# Mutating an antibody Fv against a bacterial disulfide oxidoreductase

The target is a bacterial disulfide oxidoreductase: MKIEKNMTIAQLIQSRPESVSVLLGNGMGCIGCPASQAETIEQASLVHGIDLERLMKELKDNSDEGAAE

The starting Fv, with heavy (HC) and light (LC) chains each numbered sequentially, is: VH: QVQLVQSGAEVKETGESLNISCKVSGNRSKYISISWVRQMPGNGLEWMGRISINYGTINYRPSFQGHVTISADKSTSTAYLQWRSLKASDTAMYYCARETVLRPDRPGRGWGLDIWGQGTMVTVSS VL: EIVMTQSPLTLPVTPGAPASISCRSSQSLYILGLLDLFDWYLQKPGQSPQLLIYLGSNRASGVPDRFSGSGSGTDFTLKISRVEAEDVGVYYCMQLLSGKDFGQGTRLEIK

Folding the sequences together gives this model.
Amino acid sequence: MKIEKNMTIAQLIQSRPESVSVLLGNGMGCIGCPASQAETIEQASLVHGIDLERLMKELKDNSDEGAAE
Amino acid sequence: QVQLVQSGAEVKETGESLNISCKVSGNRSKYISISWVRQMPGNGLEWMGRISINYGTINYRPSFQGHVTISADKSTSTAYLQWRSLKASDTAMYYCARETVLRPDRPGRGWGLDIWGQGTMVTVSS
Amino acid sequence: EIVMTQSPLTLPVTPGAPASISCRSSQSLYILGLLDLFDWYLQKPGQSPQLLIYLGSNRASGVPDRFSGSGSGTDFTLKISRVEAEDVGVYYCMQLLSGKDFGQGTRLEIK
């Protein structure tokens, strides 16, 4: 499944559990909360003051790094 | 295969600065995250913070924020833990550990601190 | 900060006997019905810590199958089916949901 900015945090984690590390590393420690899980990646980046472009690159690189091993 | 090699033991005095290092070798992934963990003499483990070496994202345990600086050099795959002014209470063993990306469906890809450095003993005399 | 409370803090065990260590977190570590963000570590005397169990129940590479992790949410248990001399050390639980917090440690001793 391709990582897109309109995916919810829940969809991202369910399809790509490795993303949890990136999300927590970017200060998104509320991923245990249902309300935060319903936000899209784009919405969450705005709420947490994270550069969306950097976050998307990190998420995609992290998933690709897992495949490269 | 992957190894974390820390800089040698340090004997310092209160008020001195210190920079200790953790070099990652054998890692082929672009995504490398390093945690620093303190163990004071006779005590348990205490997570201090972490850094994503290639992306520069840093998280501190709040109690360590402002007391230490975590940094990295991407070109050498080295993480650093730095003090501007050491206190006697900084006497401890300091470990670095790699934070592994979770891959439940792929062998050898757990999530957690899966590879640890040998430790750097820091002794601060007053 | 999530408080991780281990019991017992010292565990003397007869060689060959089973051992059980419990860890309780101050809030649930179970997310999305999928993952418990919880690990167990062992620090043998004079050594660096080593990952033992990740995500509640998965053995890390090279860990003998006499070690097993169970539990979910706020209550986790590490079991050793038959304690051997090489198992001596301090066992730590750790949460990974909000920063990282270790438990106080459980010192396993052979009696």

All structures and binding effects here come from computation rather than measurement.

## 1. HC R103→K + HC R109→K

In CDR-H3, HC R103 hydrogen-bonds to the backbone of target N62 and touches G66, while HC R109 forms a salt bridge with target E69. With both mutated to lysine, predicted affinity holds steady, and the starting design remains the template. HC K109 has no stable contact, but HC K103 pairs with target D64, so one salt bridge may compensate for the other.

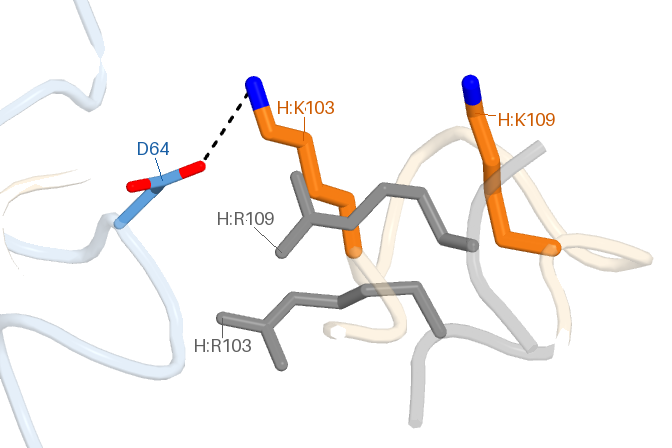
HC R103→K + HC R109→K near target D64, with old side chains gray, new ones orange and target residues blue. Dashes in these pictures mark polar contacts in a single prediction; the text counts only contacts that most of the models share.

## 2. HC W111→N + LC I31→M

HC W111 rests against target V20, and LC I31 in CDR-L1 grazes target V20, I31 and G32. All told, this mutant is predicted to bind more weakly than the template. No reliable pose emerges. Losing a large ring beside hydrophobic V20 is a plausible cause, although the methionine may contribute.

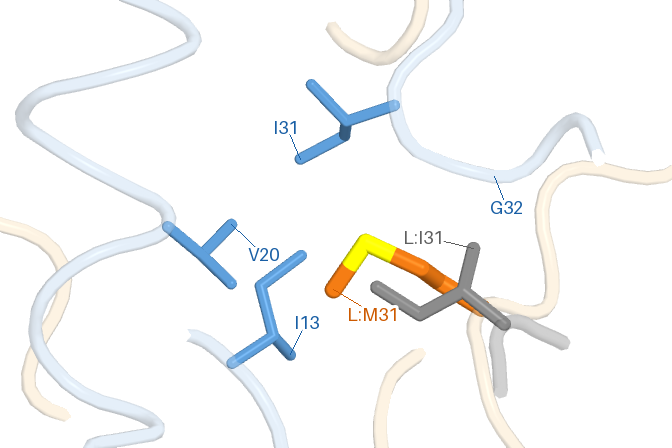
LC I31→M with target I13, V20, I31 and G32.

## 3. LC L34→E + LC K100→P

LC L34 in CDR-L1 lies against target Q14, whereas LC K100 in CDR-L3 has no lasting target contact. Predicted affinity is far higher, and this mutant becomes the template.

Neither new residue holds a target contact, but the pose shifts. HC Y31 and HC R50 gain hydrogen bonds to target E58 and the S21 backbone, respectively, while HC N59 loses its bond to the G25 backbone. The benefit seems indirect, perhaps through loop shape or charge, and cannot be assigned to either mutation.

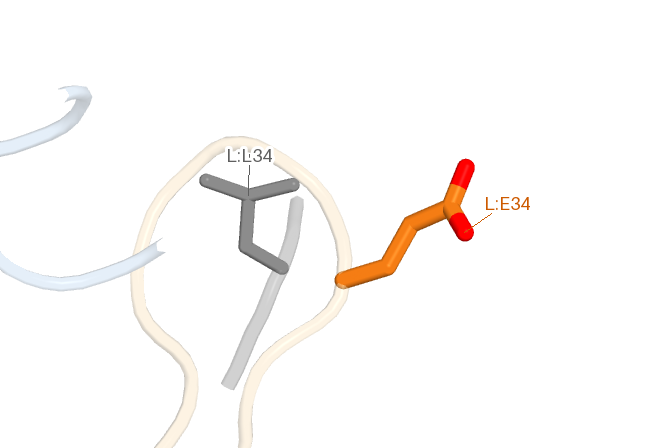
LC L34→E, with the old binder laid onto the new pose.

## 4. HC Y31→W + HC R98→I

HC Y31 in CDR-H1 contacts target V22, E58, D61 and N62 and hydrogen-bonds to E58. HC R98 in CDR-H3 forms a salt bridge with target E65. The resulting Fv is a looser binder than the template in the model. Tryptophan preserves the E58 bond and most of the packing, but isoleucine makes no stable contact, so the lost charge pair is a likely contributor.

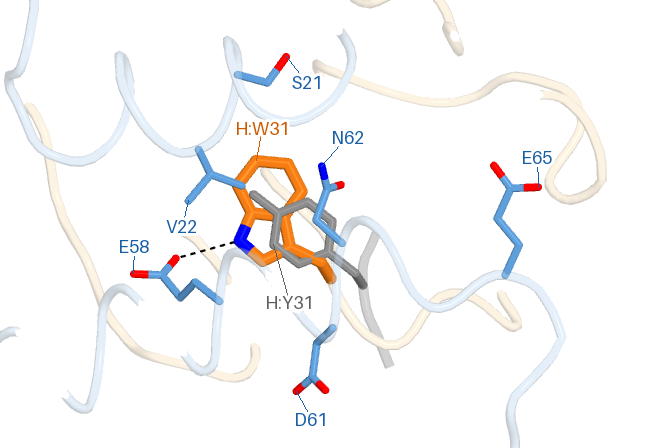
HC Y31→W with target S21, V22, E58, D61, N62 and E65.

## 5. HC Y31→N + HC R109→T

Here HC Y31 is replaced together with HC R109, which now lies against target R16 and P17, pairs with E18 and hydrogen-bonds to the S63 backbone. Computed affinity falls. In a shifted pose, HC N31 only hydrogen-bonds to target N62, and HC T109 loses touch with the target. Both replacements are probably too short, a cost that seems to outweigh removing the like charge beside target R16.

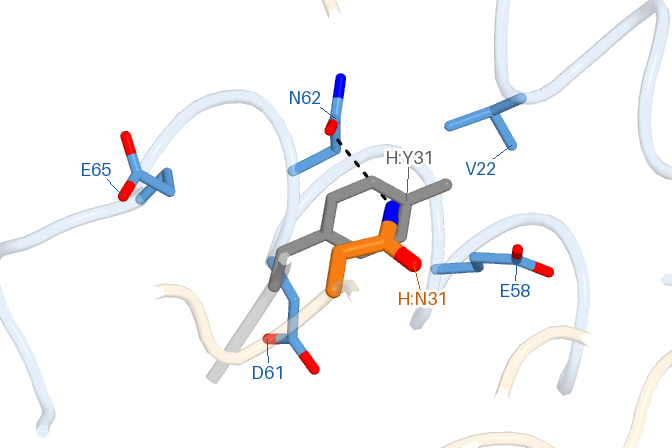
HC Y31→N with target V22, E58, D61, N62 and E65.

## 6. HC Y31→I + LC G33→Y + LC L37→Q

Alongside HC Y31, with its bond to target E58, two CDR-L1 residues change: LC G33, which skims target Q14, and LC L37, which covers target I13 and V20. Overall, the mutant is expected to bind far more weakly.

The pose moves, and LC Y33 meets target I13 and Q14. However, HC I31 gives up target V22 and E58, and LC Q37 only brushes target V20 and L24. Losing the aromatic ring and placing a polar amide on a hydrophobic patch could both be costly.

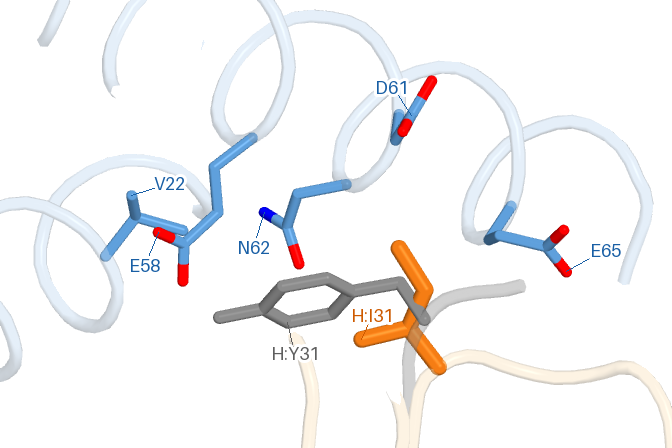
HC Y31→I with target V22, E58, D61, N62 and E65.

## 7. HC G110→W + HC W111→H

HC G110 lightly contacts target P17, and its neighbor HC W111 spreads over target P17, E18 and V20. Relative to the template, predicted affinity is much lower. HC W110 reaches target E18 in an altered pose, but HC H111 merely grazes target S21. A tryptophan placed one position earlier apparently cannot replace the original, and losing glycine may also constrain the loop.

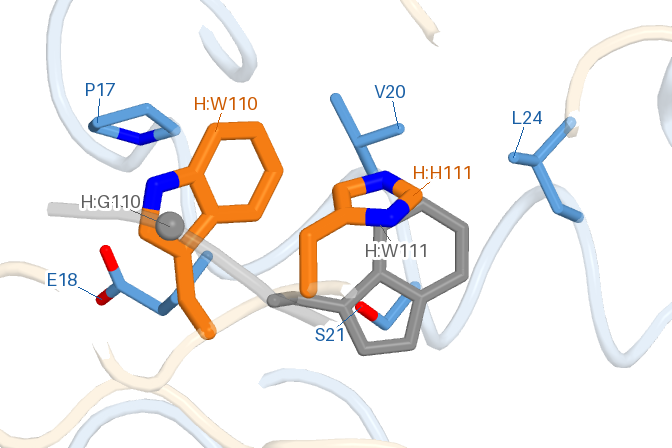
HC G110→W + HC W111→H with target P17, E18, V20, S21 and L24.

## 8. HC D105→W + LC L37→K

HC D105 in CDR-H3 has no persistent target contact, while LC L37 sits on target I13 and V20. This pair gives a far looser predicted binder than the template. The complex cannot be modelled with confidence. As with glutamine in mutant 6, a polar residue at LC 37 probably suits the hydrophobic patch poorly, though the added tryptophan may also interfere.

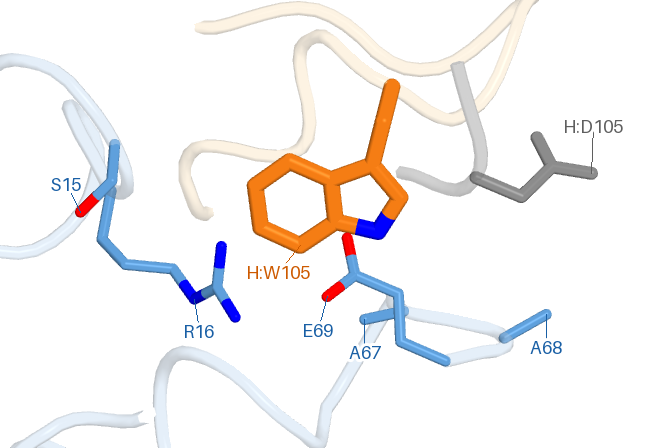
HC D105→W, laid onto the template's pose, with target S15, R16, A67, A68 and E69.

## 9. LC L97→N + LC S98→N

In CDR-L3, LC L97 lies against target loop residues I31 and G32, and LC S98 just reaches target L24. With both changed to asparagine, modelled affinity drops sharply. The Fv repositions: LC N97 hydrogen-bonds to the backbone of target C30, and LC N98 skims target L24 and G29. The new bond seems a poor exchange for hydrophobic contact with the target's isoleucine.

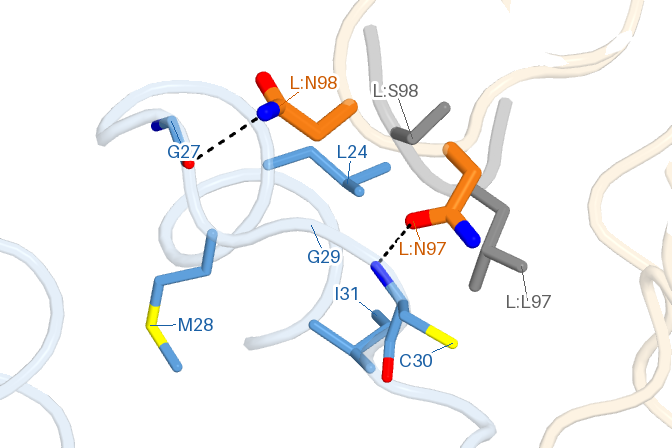
LC L97→N + LC S98→N with target L24, G27, M28, G29, C30 and I31.

## 10. HC G110→K + LC L96→F

HC G110 and LC L96 in CDR-L3 make only glancing contacts, with target P17 and V20 respectively. Taken together, the mutations are predicted to weaken binding greatly. HC K110 finds no partner, and LC F96 only brushes target L24. The pose shifts, and hydrogen bonds to target E58 and S21 disappear, suggesting that extra bulk at one or both sites unsettles the loops.

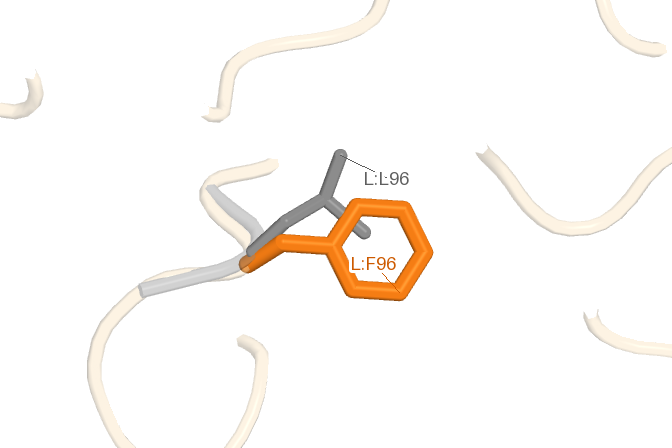
LC L96→F, with the old binder laid onto the new pose.

## 11. HC S29→F + LC E34→I

HC S29 in CDR-H1 touches target E65, while LC E34, introduced in mutant 3, has no stable contact. Predicted affinity is higher, and this mutant becomes the template.

LC I34 settles against target I13 and Q14, and HC F29 grazes target A67. As the pose adjusts, HC S52 gains a hydrogen bond to target E58 and HC Y31 loses its own. Restored hydrophobic contact at LC 34 is a plausible benefit, but neither mutation is tested alone.

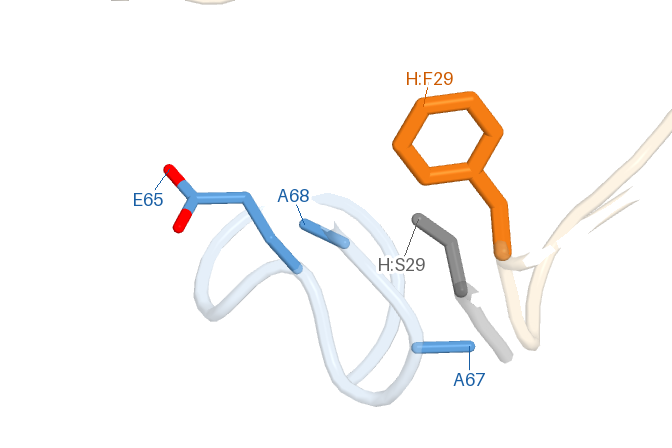
HC S29→F with target E65, A67 and A68.

## 12. HC R103→K + HC P107→G + LC F38→L

HC R103 now touches target E18 and forms a salt bridge with E65. HC P107 in CDR-H3 and LC F38 in CDR-L1 make no lasting target contact. The mutant is a tighter binder in the model and becomes the template.

None of the new residues engages the target steadily. Instead, HC R98 pairs with target E65, HC N59 hydrogen-bonds to the target L24 backbone, and HC Y31 regains target D61. The loops may settle more favorably, but the contacts do not reveal which mutation matters.

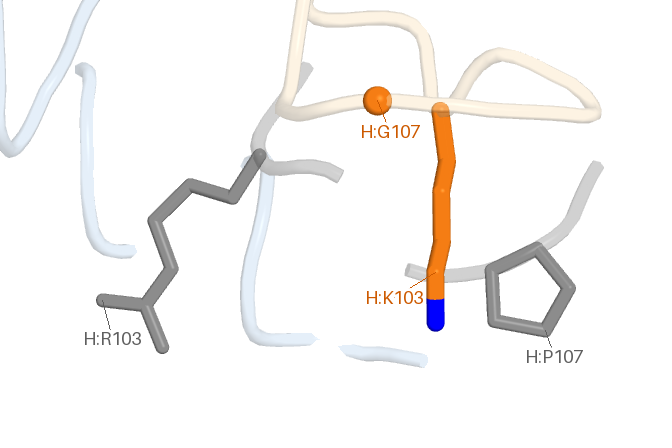
HC R103→K + HC P107→G, with the old binder laid onto the new pose.

## 13. HC N59→Q + HC G110→M

HC N59 in CDR-H2 hydrogen-bonds to the backbone of target L24 and rests on G25, while HC G110 skims target E18. Expected affinity declines. HC Q59 keeps the bond but loses the G25 contact, and HC M110 adds no stable contact. HC F29 also loses its packing on target E65 and A68. The longer amide may fit less closely, or CDR-H3 may again need its glycine.

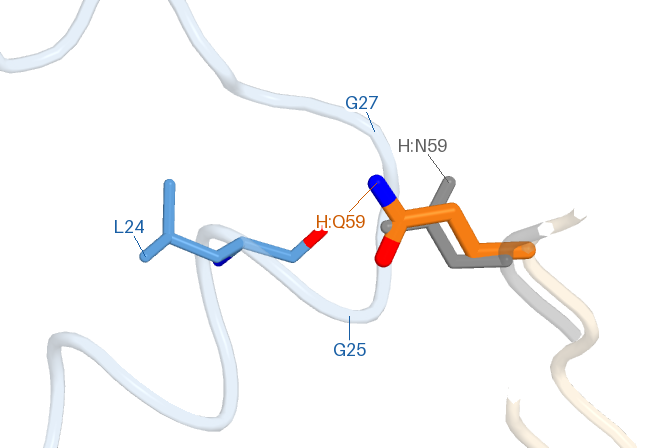
HC N59→Q with target L24, G25 and G27.

## 14. HC T57→H + HC R98→S

HC T57 in CDR-H2 touches target N26 and hydrogen-bonds to R54 and E58, and HC R98 pairs with target E65. On balance, this mutant is predicted to bind far more weakly. HC H57 bonds instead to target N26 and the G25 backbone, while HC S98 has no partner. As in mutant 4, the missing salt bridge is a likely cost, possibly compounded by losing the threonine's bonds.

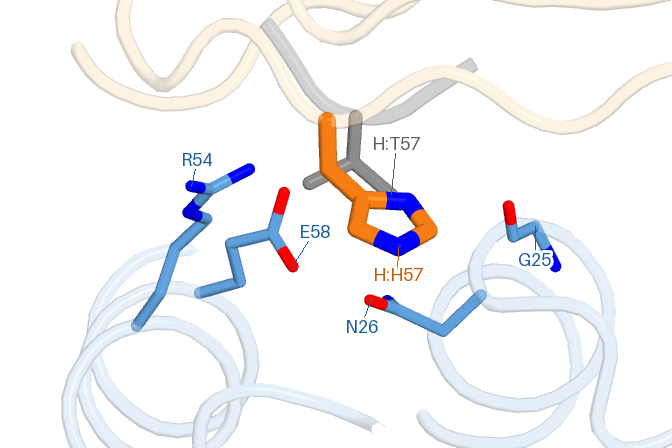
HC T57→H with target G25, N26, R54 and E58.

## 15. LC L32→G + LC I34→R

In CDR-L1, LC L32 contacts target A10, I13 and Q37, and LC I34 contacts target I13 and Q14. Computed affinity is lower than the template's. LC G32 only grazes target Q14, and LC R34 makes no stable contact. Both hydrophobic side chains beside target I13 are gone, which probably explains the decline.

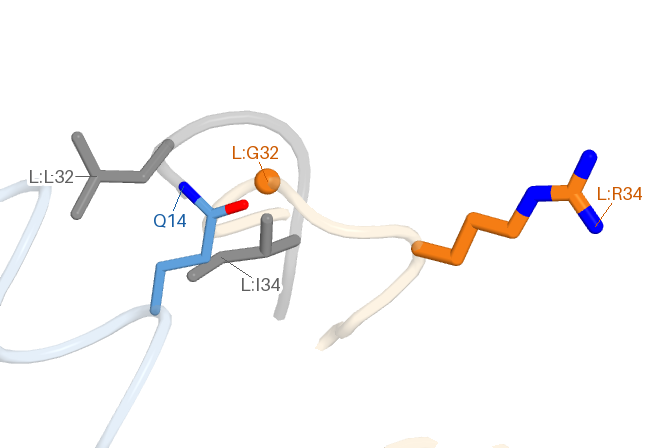
LC L32→G + LC I34→R with target Q14.

## What the predictions favor

Mutant 12 is the best design overall, with a confidently modelled interface and far stronger predicted binding than the start. It carries HC S29→F + HC R103→K + HC P107→G + LC L34→I + LC F38→L + LC K100→P.

Its sequence is: VH: QVQLVQSGAEVKETGESLNISCKVSGNRFKYISISWVRQMPGNGLEWMGRISINYGTINYRPSFQGHVTISADKSTSTAYLQWRSLKASDTAMYYCARETVLKPDRGGRGWGLDIWGQGTMVTVSS VL: EIVMTQSPLTLPVTPGAPASISCRSSQSLYILGILDLLDWYLQKPGQSPQLLIYLGSNRASGVPDRFSGSGSGTDFTLKISRVEAEDVGVYYCMQLLSGPDFGQGTRLEIK

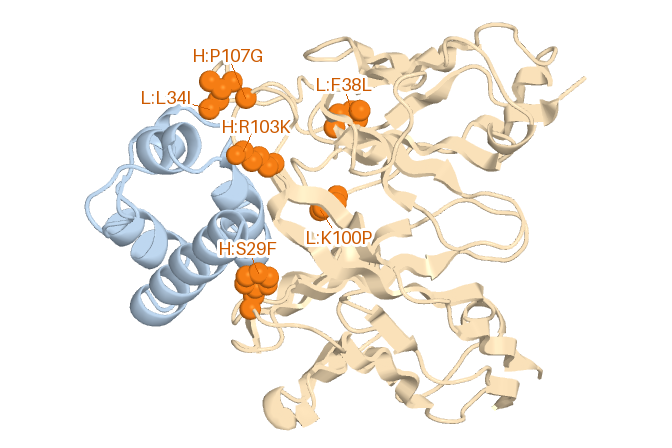
The final complex, with the target pale blue, the binder pale orange and side chains that differ from the start as orange spheres.

Since every mutant combines mutations, preferences at single positions remain inferences. The predictions favor aliphatic residues at LC 32, 34 and 37 over target A10, I13, Q14 and V20, although LC 34 also tolerates glutamate. They favor leucine at LC 97 against target I31, and tryptophan at HC 111 across target P17, E18, V20 and S21.

The target's acidic face suits aromatic and hydrogen-bonding residues: HC Y31 and Y55 lie along target E58 and D61, and HC S52 and T57 bond to E58. Arginines at HC 98 and 109 pair with target E65 and E18, while HC R50 and N59 bond to the target backbone at S21 and L24.

The predictions argue against polar replacements at LC 37, LC 97 and HC 111, bulky residues in place of HC G110, nonaromatic residues at HC 31, and removal of the positive charge at HC 98 or 109.